Nanobody substitutions against a helix-turn-helix domain protein

Target, a helix-turn-helix domain containing protein (possibly one domain of it): MKTQTSQNERILRHLRTAGSITWVEASDSYGVRSLTRRIRDLRDLGHQIIAETKAHKVTGQRYVRYHLVESPAQRAAA

Starting nanobody, numbered sequentially along the chain: EVQLVESGGGLVQPGGSLRLSCAASGRTSDIPISGWFRQAPGQEREFVALILWSDGETDYSDSAKGRFTISRDNAKNTVYLQMNSLKPEDTGVYFCAAKAYGTTYWSYWGQGTQVTVSS

Structure prediction before any mutation:
Amino acid sequence: MKTQTSQNERILRHLRTAGSITWVEASDSYGVRSLTRRIRDLRDLGHQIIAETKAHKVTGQRYVRYHLVESPAQRAAA
Amino acid sequence: EVQLVESGGGLVQPGGSLRLSCAASGRTSDIPISGWFRQAPGQEREFVALILWSDGETDYSDSAKGRFTISRDNAKNTVYLQMNSLKPEDTGVYFCAAKAYGTTYWSYWGQGTQVTVSS
Repeated sequence: MKTQTSQNERILRHLRTAGSITWVEASDSYGVRSLTRRIRDLRDLGHQIIAETKAHKVTGQRYVRYHLVESPAQRAAA
Repeated sequence: EVQLVESGGGLVQPGGSLRLSCAASGRTSDIPISGWFRQAPGQEREFVALILWSDGETDYSDSAKGRFTISRDNAKNTVYLQMNSLKPEDTGVYFCAAKAYGTTYWSYWGQGTQVTVSS
């Protein structure tokens, strides 16, 4: 079982690459069971993450897509 | 490709109000998030506020909370920044920006509109 820190790092890497993540993507790609807790951890570290509530286009079920937003100053590390 | 055009800047006394507008055109379906930044001379661009087009969810910088309100009009593809209780520290060039799907950075920027708060 991966540690909480390792899961946070994997989720952050995904966000930096893809711009956003959902519960299904986190579960399928990384085995993460508590995306909401990982997002809270990343916000506590200073990352700006905003939650978008969406409806699944096939099923109509509501879900959340979390977007990572980087400021021009925060991109200086890249 | 998205184009952003700001308007509404100007000179205002401390305690005053201004409303900035940002009209978006082009492939606006490709931008889930729009926002405002500002830049004082000699400083880096500073985040002010953002809004999601789909559900209207917002986020604000600490300096903007309680004084500024971001909103959007989906029919007009326009984002607004209502700025109240303005202070000299709010002086700067205000930029409209938009983030495209698949990225974390702000892909599109307007030309900027000057806001000057001076007694």

All structures and outcomes here were computed rather than measured, and real binding may differ.

Candidate 1. T103→I in the binder's CDR3 probably left it binding the target about as tightly. Threonine had only grazed target A18, G19 and L68, and isoleucine did the same, so the extra hydrophobic bulk apparently found little to pack against. The starting design remained the template.

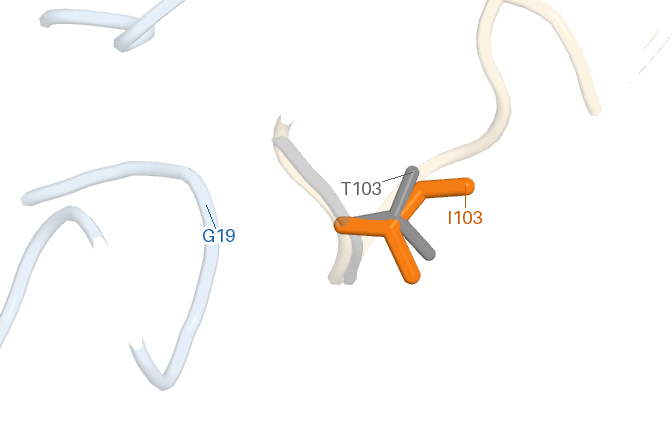
T103→I near target G19, with the old side chain in gray, the new one in orange and target residues in blue. Throughout, dashed lines are the polar contacts of just the one model drawn; the text counts only contacts that most of the models share.

Candidate 2. The variant with L52→Y in CDR2 and T104→R in CDR3 was predicted to be strongly affinity-lowering. Binder L52 had packed against target I50 and E52. Binder T104 had lain against target R16, L68 and E70, hydrogen-bonding to E70 both backbone to backbone and through a second bond. The variant could not be placed reliably on the target. Either larger side chain might have crowded its site, and the template was kept.

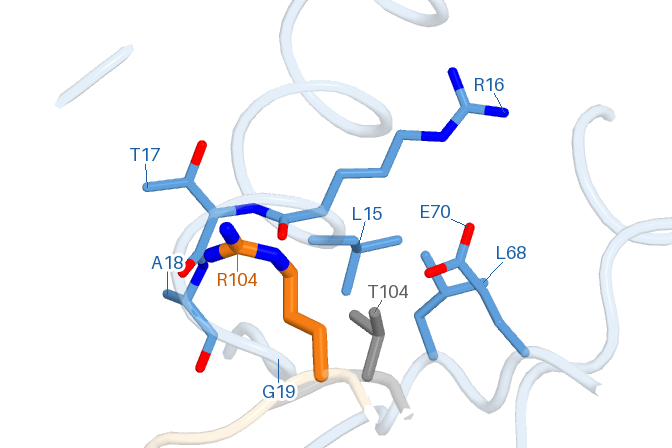
T104→R, laid onto the template's pose, with target L15 to G19, L68 and E70.

Candidate 3. Introducing K99→I in CDR3 was expected to raise binding. Both side chains packed against target V69, but isoleucine offered this nonpolar residue a branched, uncharged partner, plausibly a better match than lysine. Elsewhere, binder D55 gained packing against target E52, and binder W106 against target P72. This candidate became the template.

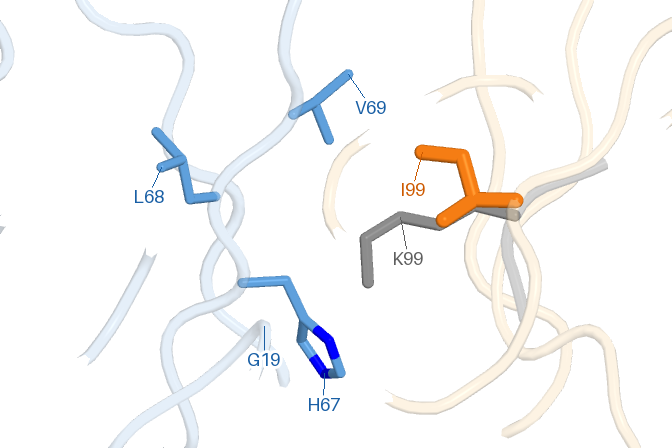
K99→I with target G19, H67, L68 and V69.

Candidate 4. L52→Y with E57→S, both in CDR2, probably left the binder holding the target far less tightly. Binder L52 and E57 had both rested on target I50, a strand residue, with L52 also reaching target E52. No dependable pose emerged. Tyrosine at 52 had now featured in two such results, suggesting a site better suited to leucine, although it was never tested alone. The template stood.

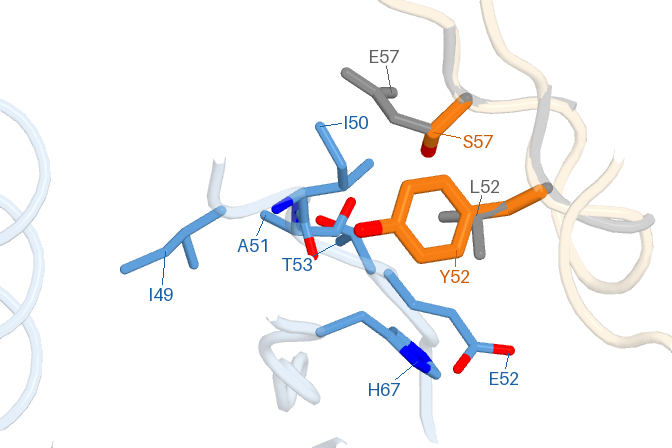
L52→Y and E57→S, laid onto the template's pose, with target I49 to T53 and H67.

Candidate 5. The variant combining D59→I in CDR2 with G102→N and Y105→G in CDR3 was computed to be affinity-lowering. Isoleucine could not make the aspartate's hydrogen bond to target Q48 and only brushed Q48 and I50. Binder 102 stayed marginal, near target A18, while glycine at 105 gave up the tyrosine's packing on target R75.

The binder's CDR2 also lost the contact of L50 with target I50, and those of S54 and D55 with target E52. New contacts from binder Y101 to target E52 and binder P32 to target H67 apparently did not compensate. The candidate was dropped.

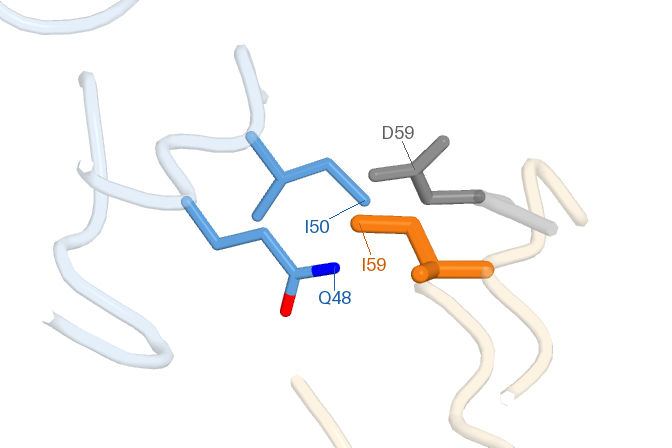
D59→I with target Q48 and I50.

Candidate 6. Introducing S54→K and D55→I in CDR2 was predicted to lower binding sharply. Binder S54 had hydrogen-bonded to target E52, while binder D55 had packed on E52 and bonded to the backbone of target T53. The variant's placement was uncertain. Lysine might seem a natural partner for glutamate, but the pair removed two short polar side chains that had suited this strand. The template was unchanged.

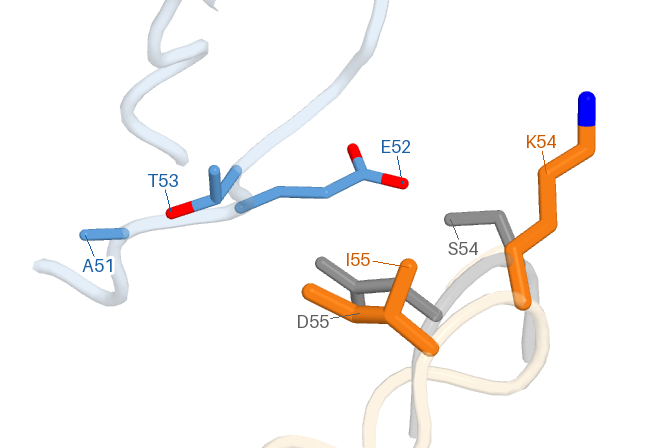
S54→K and D55→I with target A51, E52 and T53.

Candidate 7. A100→G in CDR3 probably left binding about as tight. Neither residue made lasting contact with the target, so removing the methyl group took nothing evident from the interface. The template kept alanine.

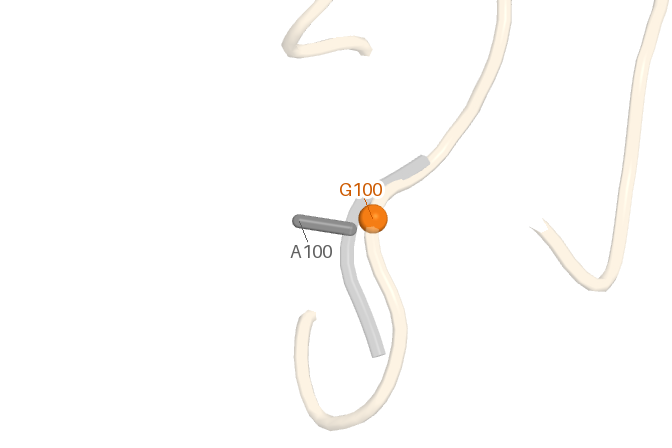
A100→G, with no target residue close enough to be drawn.

Candidate 8. The CDR2 variant with D55→S and D59→N was modelled as affinity-lowering. Serine lost the bond to the backbone of target T53 and merely skimmed target A51, E52 and T53. Asparagine, despite resembling aspartate in shape, did not keep the bond to target Q48. Binder P32 gained packing on target H67. Both replacements of D59 had now lost the Q48 bond and fared worse, hinting that the carboxylate mattered, though neither came alone. The candidate was set aside.

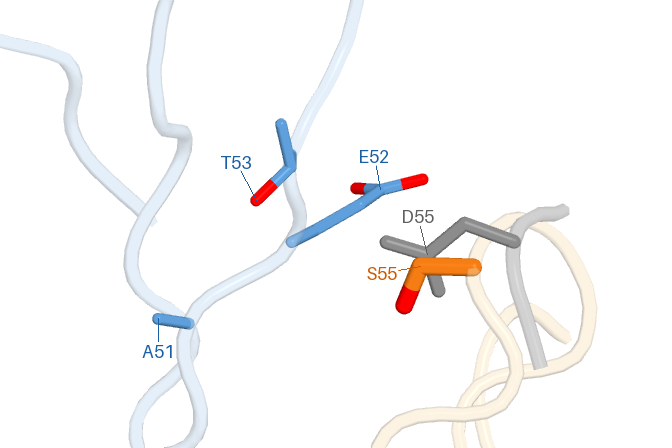
D55→S with target A51, E52 and T53.

Candidate 9. Introducing D55→K in CDR2 and Y105→Q in CDR3 was expected to leave binding roughly intact. Lysine gave up the aspartate's packing on target E52 and its bond to the T53 backbone, retaining only slight contact with T53. Glutamine exchanged packing on target R75 for a hydrogen bond to target E70. The gain may have offset the loss, or the bond from binder D55 may have been dispensable. The template stayed.

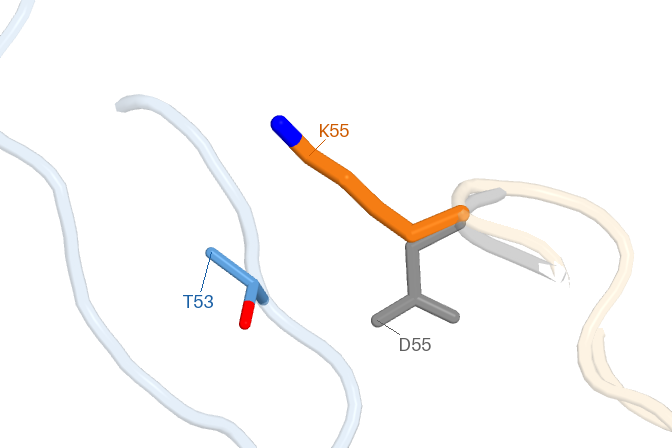
D55→K with target T53, the old binder laid onto the new pose.

Candidate 10. I99→L in CDR3 probably left the binder holding the target about as tightly. Leucine packed on target V69 as isoleucine had, suggesting that nonpolar character counted for more here than the exact branching. Isoleucine was retained.

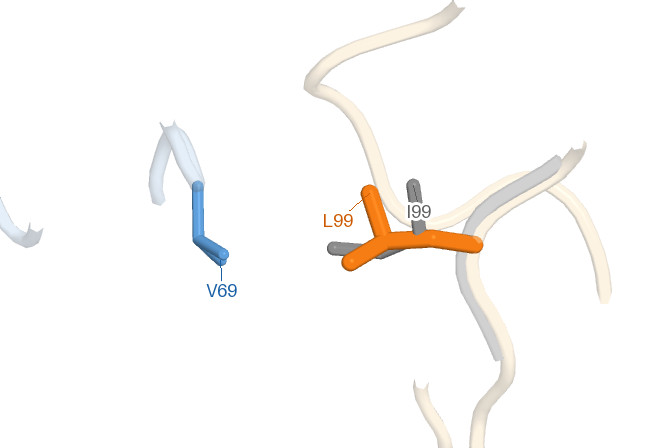
I99→L with target V69.

Candidate 11. The variant with P32→L in CDR1 and E57→T in CDR2 was predicted to be affinity-enhancing. Proline had made no consistent contact in the template, whereas leucine packed on target H67, and neighbouring binder I33 lost its contact with that histidine. Threonine only grazed target I50 and A51, where glutamate had packed on I50. Leucine may have covered the histidine ring better, or removing a charge beside nonpolar I50 may have helped. Both substitutions were carried forward in the new template.

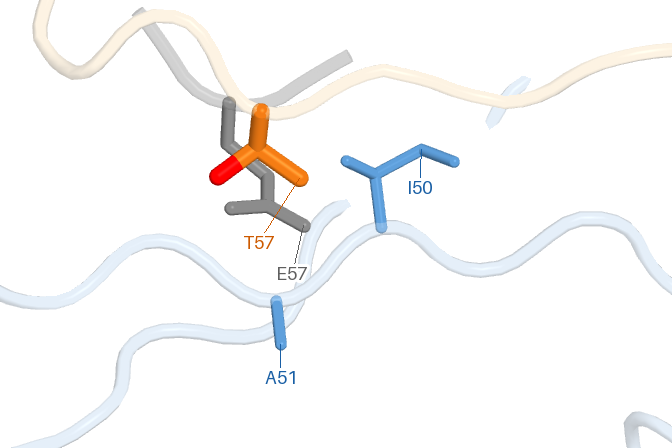
E57→T with target I50 and A51.

Candidate 12. Introducing D30→G in CDR1 with I99→K and Y101→R in CDR3 was expected to lower binding greatly. Binder positions 30 and 101 had no stable target contact before or after. Lysine still packed on target V69, but binder L50 lost its contact with that valine, while binder T104 gained one with target R16. Returning a charge beside V69 was a plausible cost, in line with candidate 3, although the other substitutions may have contributed. The template was kept.

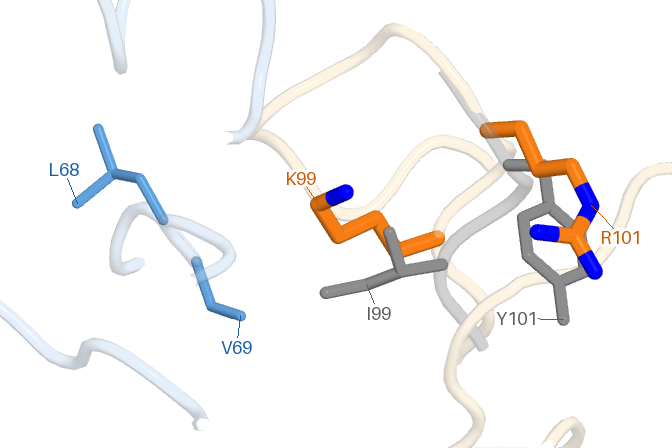
I99→K and Y101→R with target L68 and V69.

Candidate 13. S34→M in CDR1 probably left binding much as it was. Methionine, though longer and more hydrophobic than serine, likewise found no lasting contact with the target. It was not adopted.

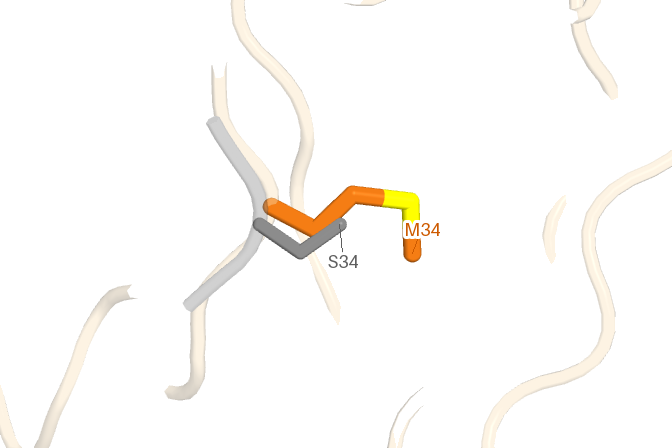
S34→M, with no target residue near enough to be shown.

Candidate 14. The variant pairing S34→M in CDR1 with Y101→R in CDR3 was computed to be roughly affinity-preserving. Neither position engaged the target before or after. Since S34→M alone had made little difference, arginine at 101 also appeared tolerated, making it a less likely cause of candidate 12's result. The template stood.

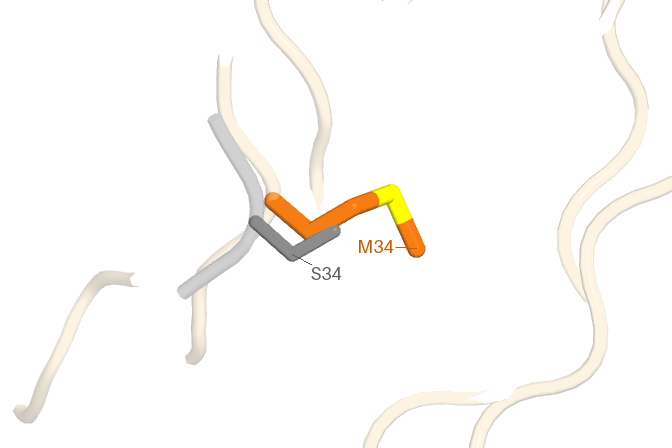
S34→M, with no target residue within drawing range.

Candidate 15. Introducing T57→W in CDR2 with T104→K and W106→G in CDR3 was predicted to reduce binding severely. Binder T57 had only brushed target I50 and A51, but the other two were closely engaged. Binder T104 had packed on target G19, L68 and E70 and bonded twice to E70. Binder W106 had covered target V69 and P72 and bonded to the E70 backbone. No reliable pose was found, plausibly because both contacts with this target loop were disturbed at once. The candidate was discarded.

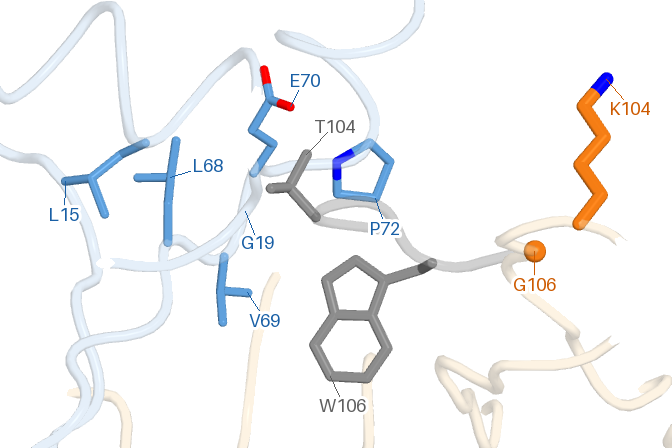
T104→K and W106→G, laid onto the template's pose, with target L15, G19, L68, V69, E70 and P72.

Candidate 16. D55→F in CDR2 with W106→R in CDR3 probably left the binder holding the target much less tightly. The complex could not be modelled with confidence. Phenylalanine had no polar group to replace the aspartate's bond to the target T53 backbone, and arginine lacked tryptophan's broad nonpolar face for target V69 and P72. Since a change at binder 55 had been tolerated in candidate 9, losing W106 seemed the likelier cause. The template was unchanged.

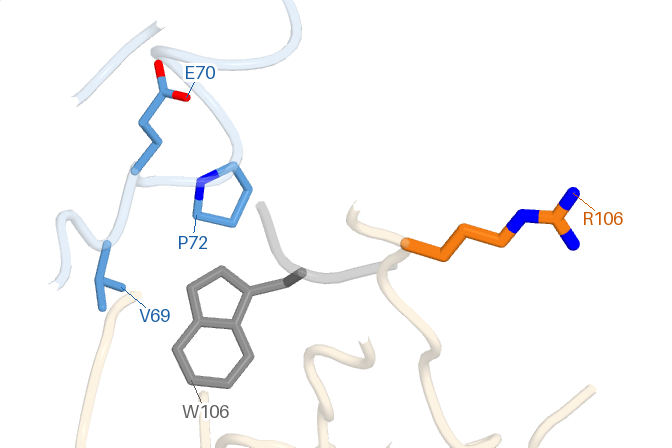
W106→R, laid onto the template's pose, with target V69, E70 and P72.

Candidate 17. The variant with D55→N and T57→S in CDR2 and I99→K in CDR3 was modelled as strongly affinity-lowering. Asparagine kept the bond to the target T53 backbone, while serine lost threonine's light contact with target I50 and A51. Lysine no longer packed on target V69 and only skimmed target G19, H67 and L68. Binder T104 also lost a hydrogen bond to target E70. Lysine at 99 was again a suspect, though not isolated here, and the template stayed.

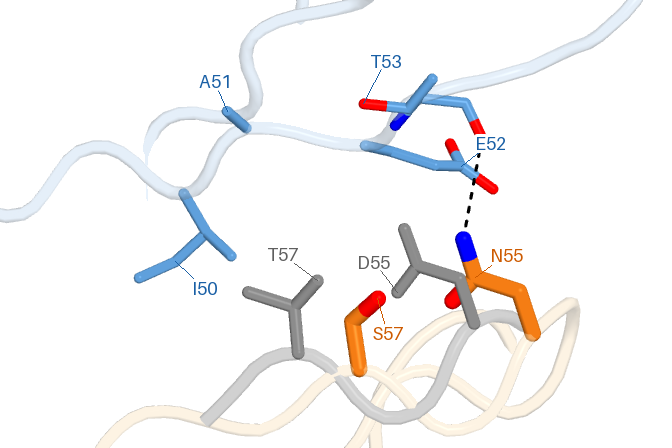
D55→N and T57→S with target I50, A51, E52 and T53.

Candidate 18. Introducing T104→F in CDR3 was expected to lower binding steeply. Phenylalanine packed on target T17, A18 and G19, but lost threonine's packing on target L68 and E70 and both hydrogen bonds to E70. This single substitution suggested that the site needed a small residue that let the two backbones meet, which also fitted the results with arginine and lysine there. Threonine was retained.

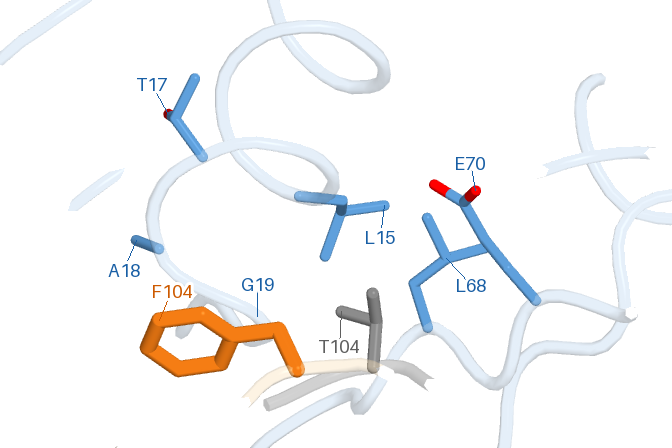
T104→F with target L15, T17, A18, G19, L68 and E70.

Candidate 19. D30→S in CDR1, W53→R in CDR2 and A100→R in CDR3 together probably left the binder holding the target more tightly. None of these positions made steady target contact before or after, so the contacts did not explain the gain. All three were carried into the new template.

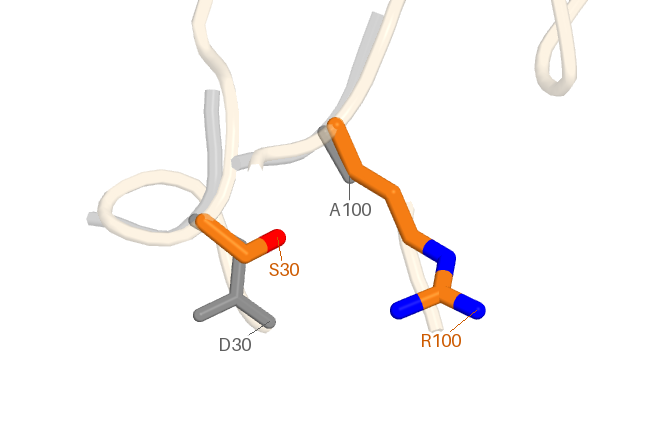
D30→S and A100→R, with no target residue close enough to be drawn.

Candidate 19 was the best design overall, carrying D30→S, P32→L, W53→R, E57→T, K99→I and A100→R. Its interface was modelled with confidence, and its predicted binding was far better than the starting design's.

Final sequence: EVQLVESGGGLVQPGGSLRLSCAASGRTSSILISGWFRQAPGQEREFVALILRSDGTTDYSDSAKGRFTISRDNAKNTVYLQMNSLKPEDTGVYFCAAIRYGTTYWSYWGQGTQVTVSS

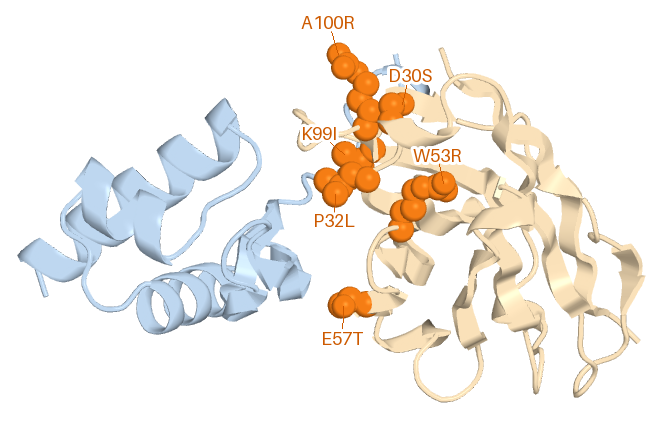
The final complex, with the target in pale blue, the binder in pale orange and side chains that differ from the start as orange spheres.

The predictions favored a binder that gripped the target's L68 to P72 stretch with CDR3. That called for a small, hydrogen-bonding threonine at binder 104 against target E70, isoleucine or leucine at binder 99 against target V69, and tryptophan at binder 106 across target V69 and P72. Binder framework residues F37 and W109 also packed on that proline.

Along the target's Q48 to T53 stretch, the favored designs kept binder L50 and L52 on target I50 and binder F47 on target Q48. Short polar side chains supplied the hydrogen bonds: binder D59 to target Q48, binder S54 to target E52 and, more replaceably, binder D55 to the target T53 backbone. Leucine at binder 32, on target H67, was favored together with threonine at binder 57.

The predictions argued most directly against bulk at binder 104 and lysine at binder 99. On evidence from combined substitutions only, they also disfavored tyrosine at binder 52 and the loss of binder S54, D59 or W106.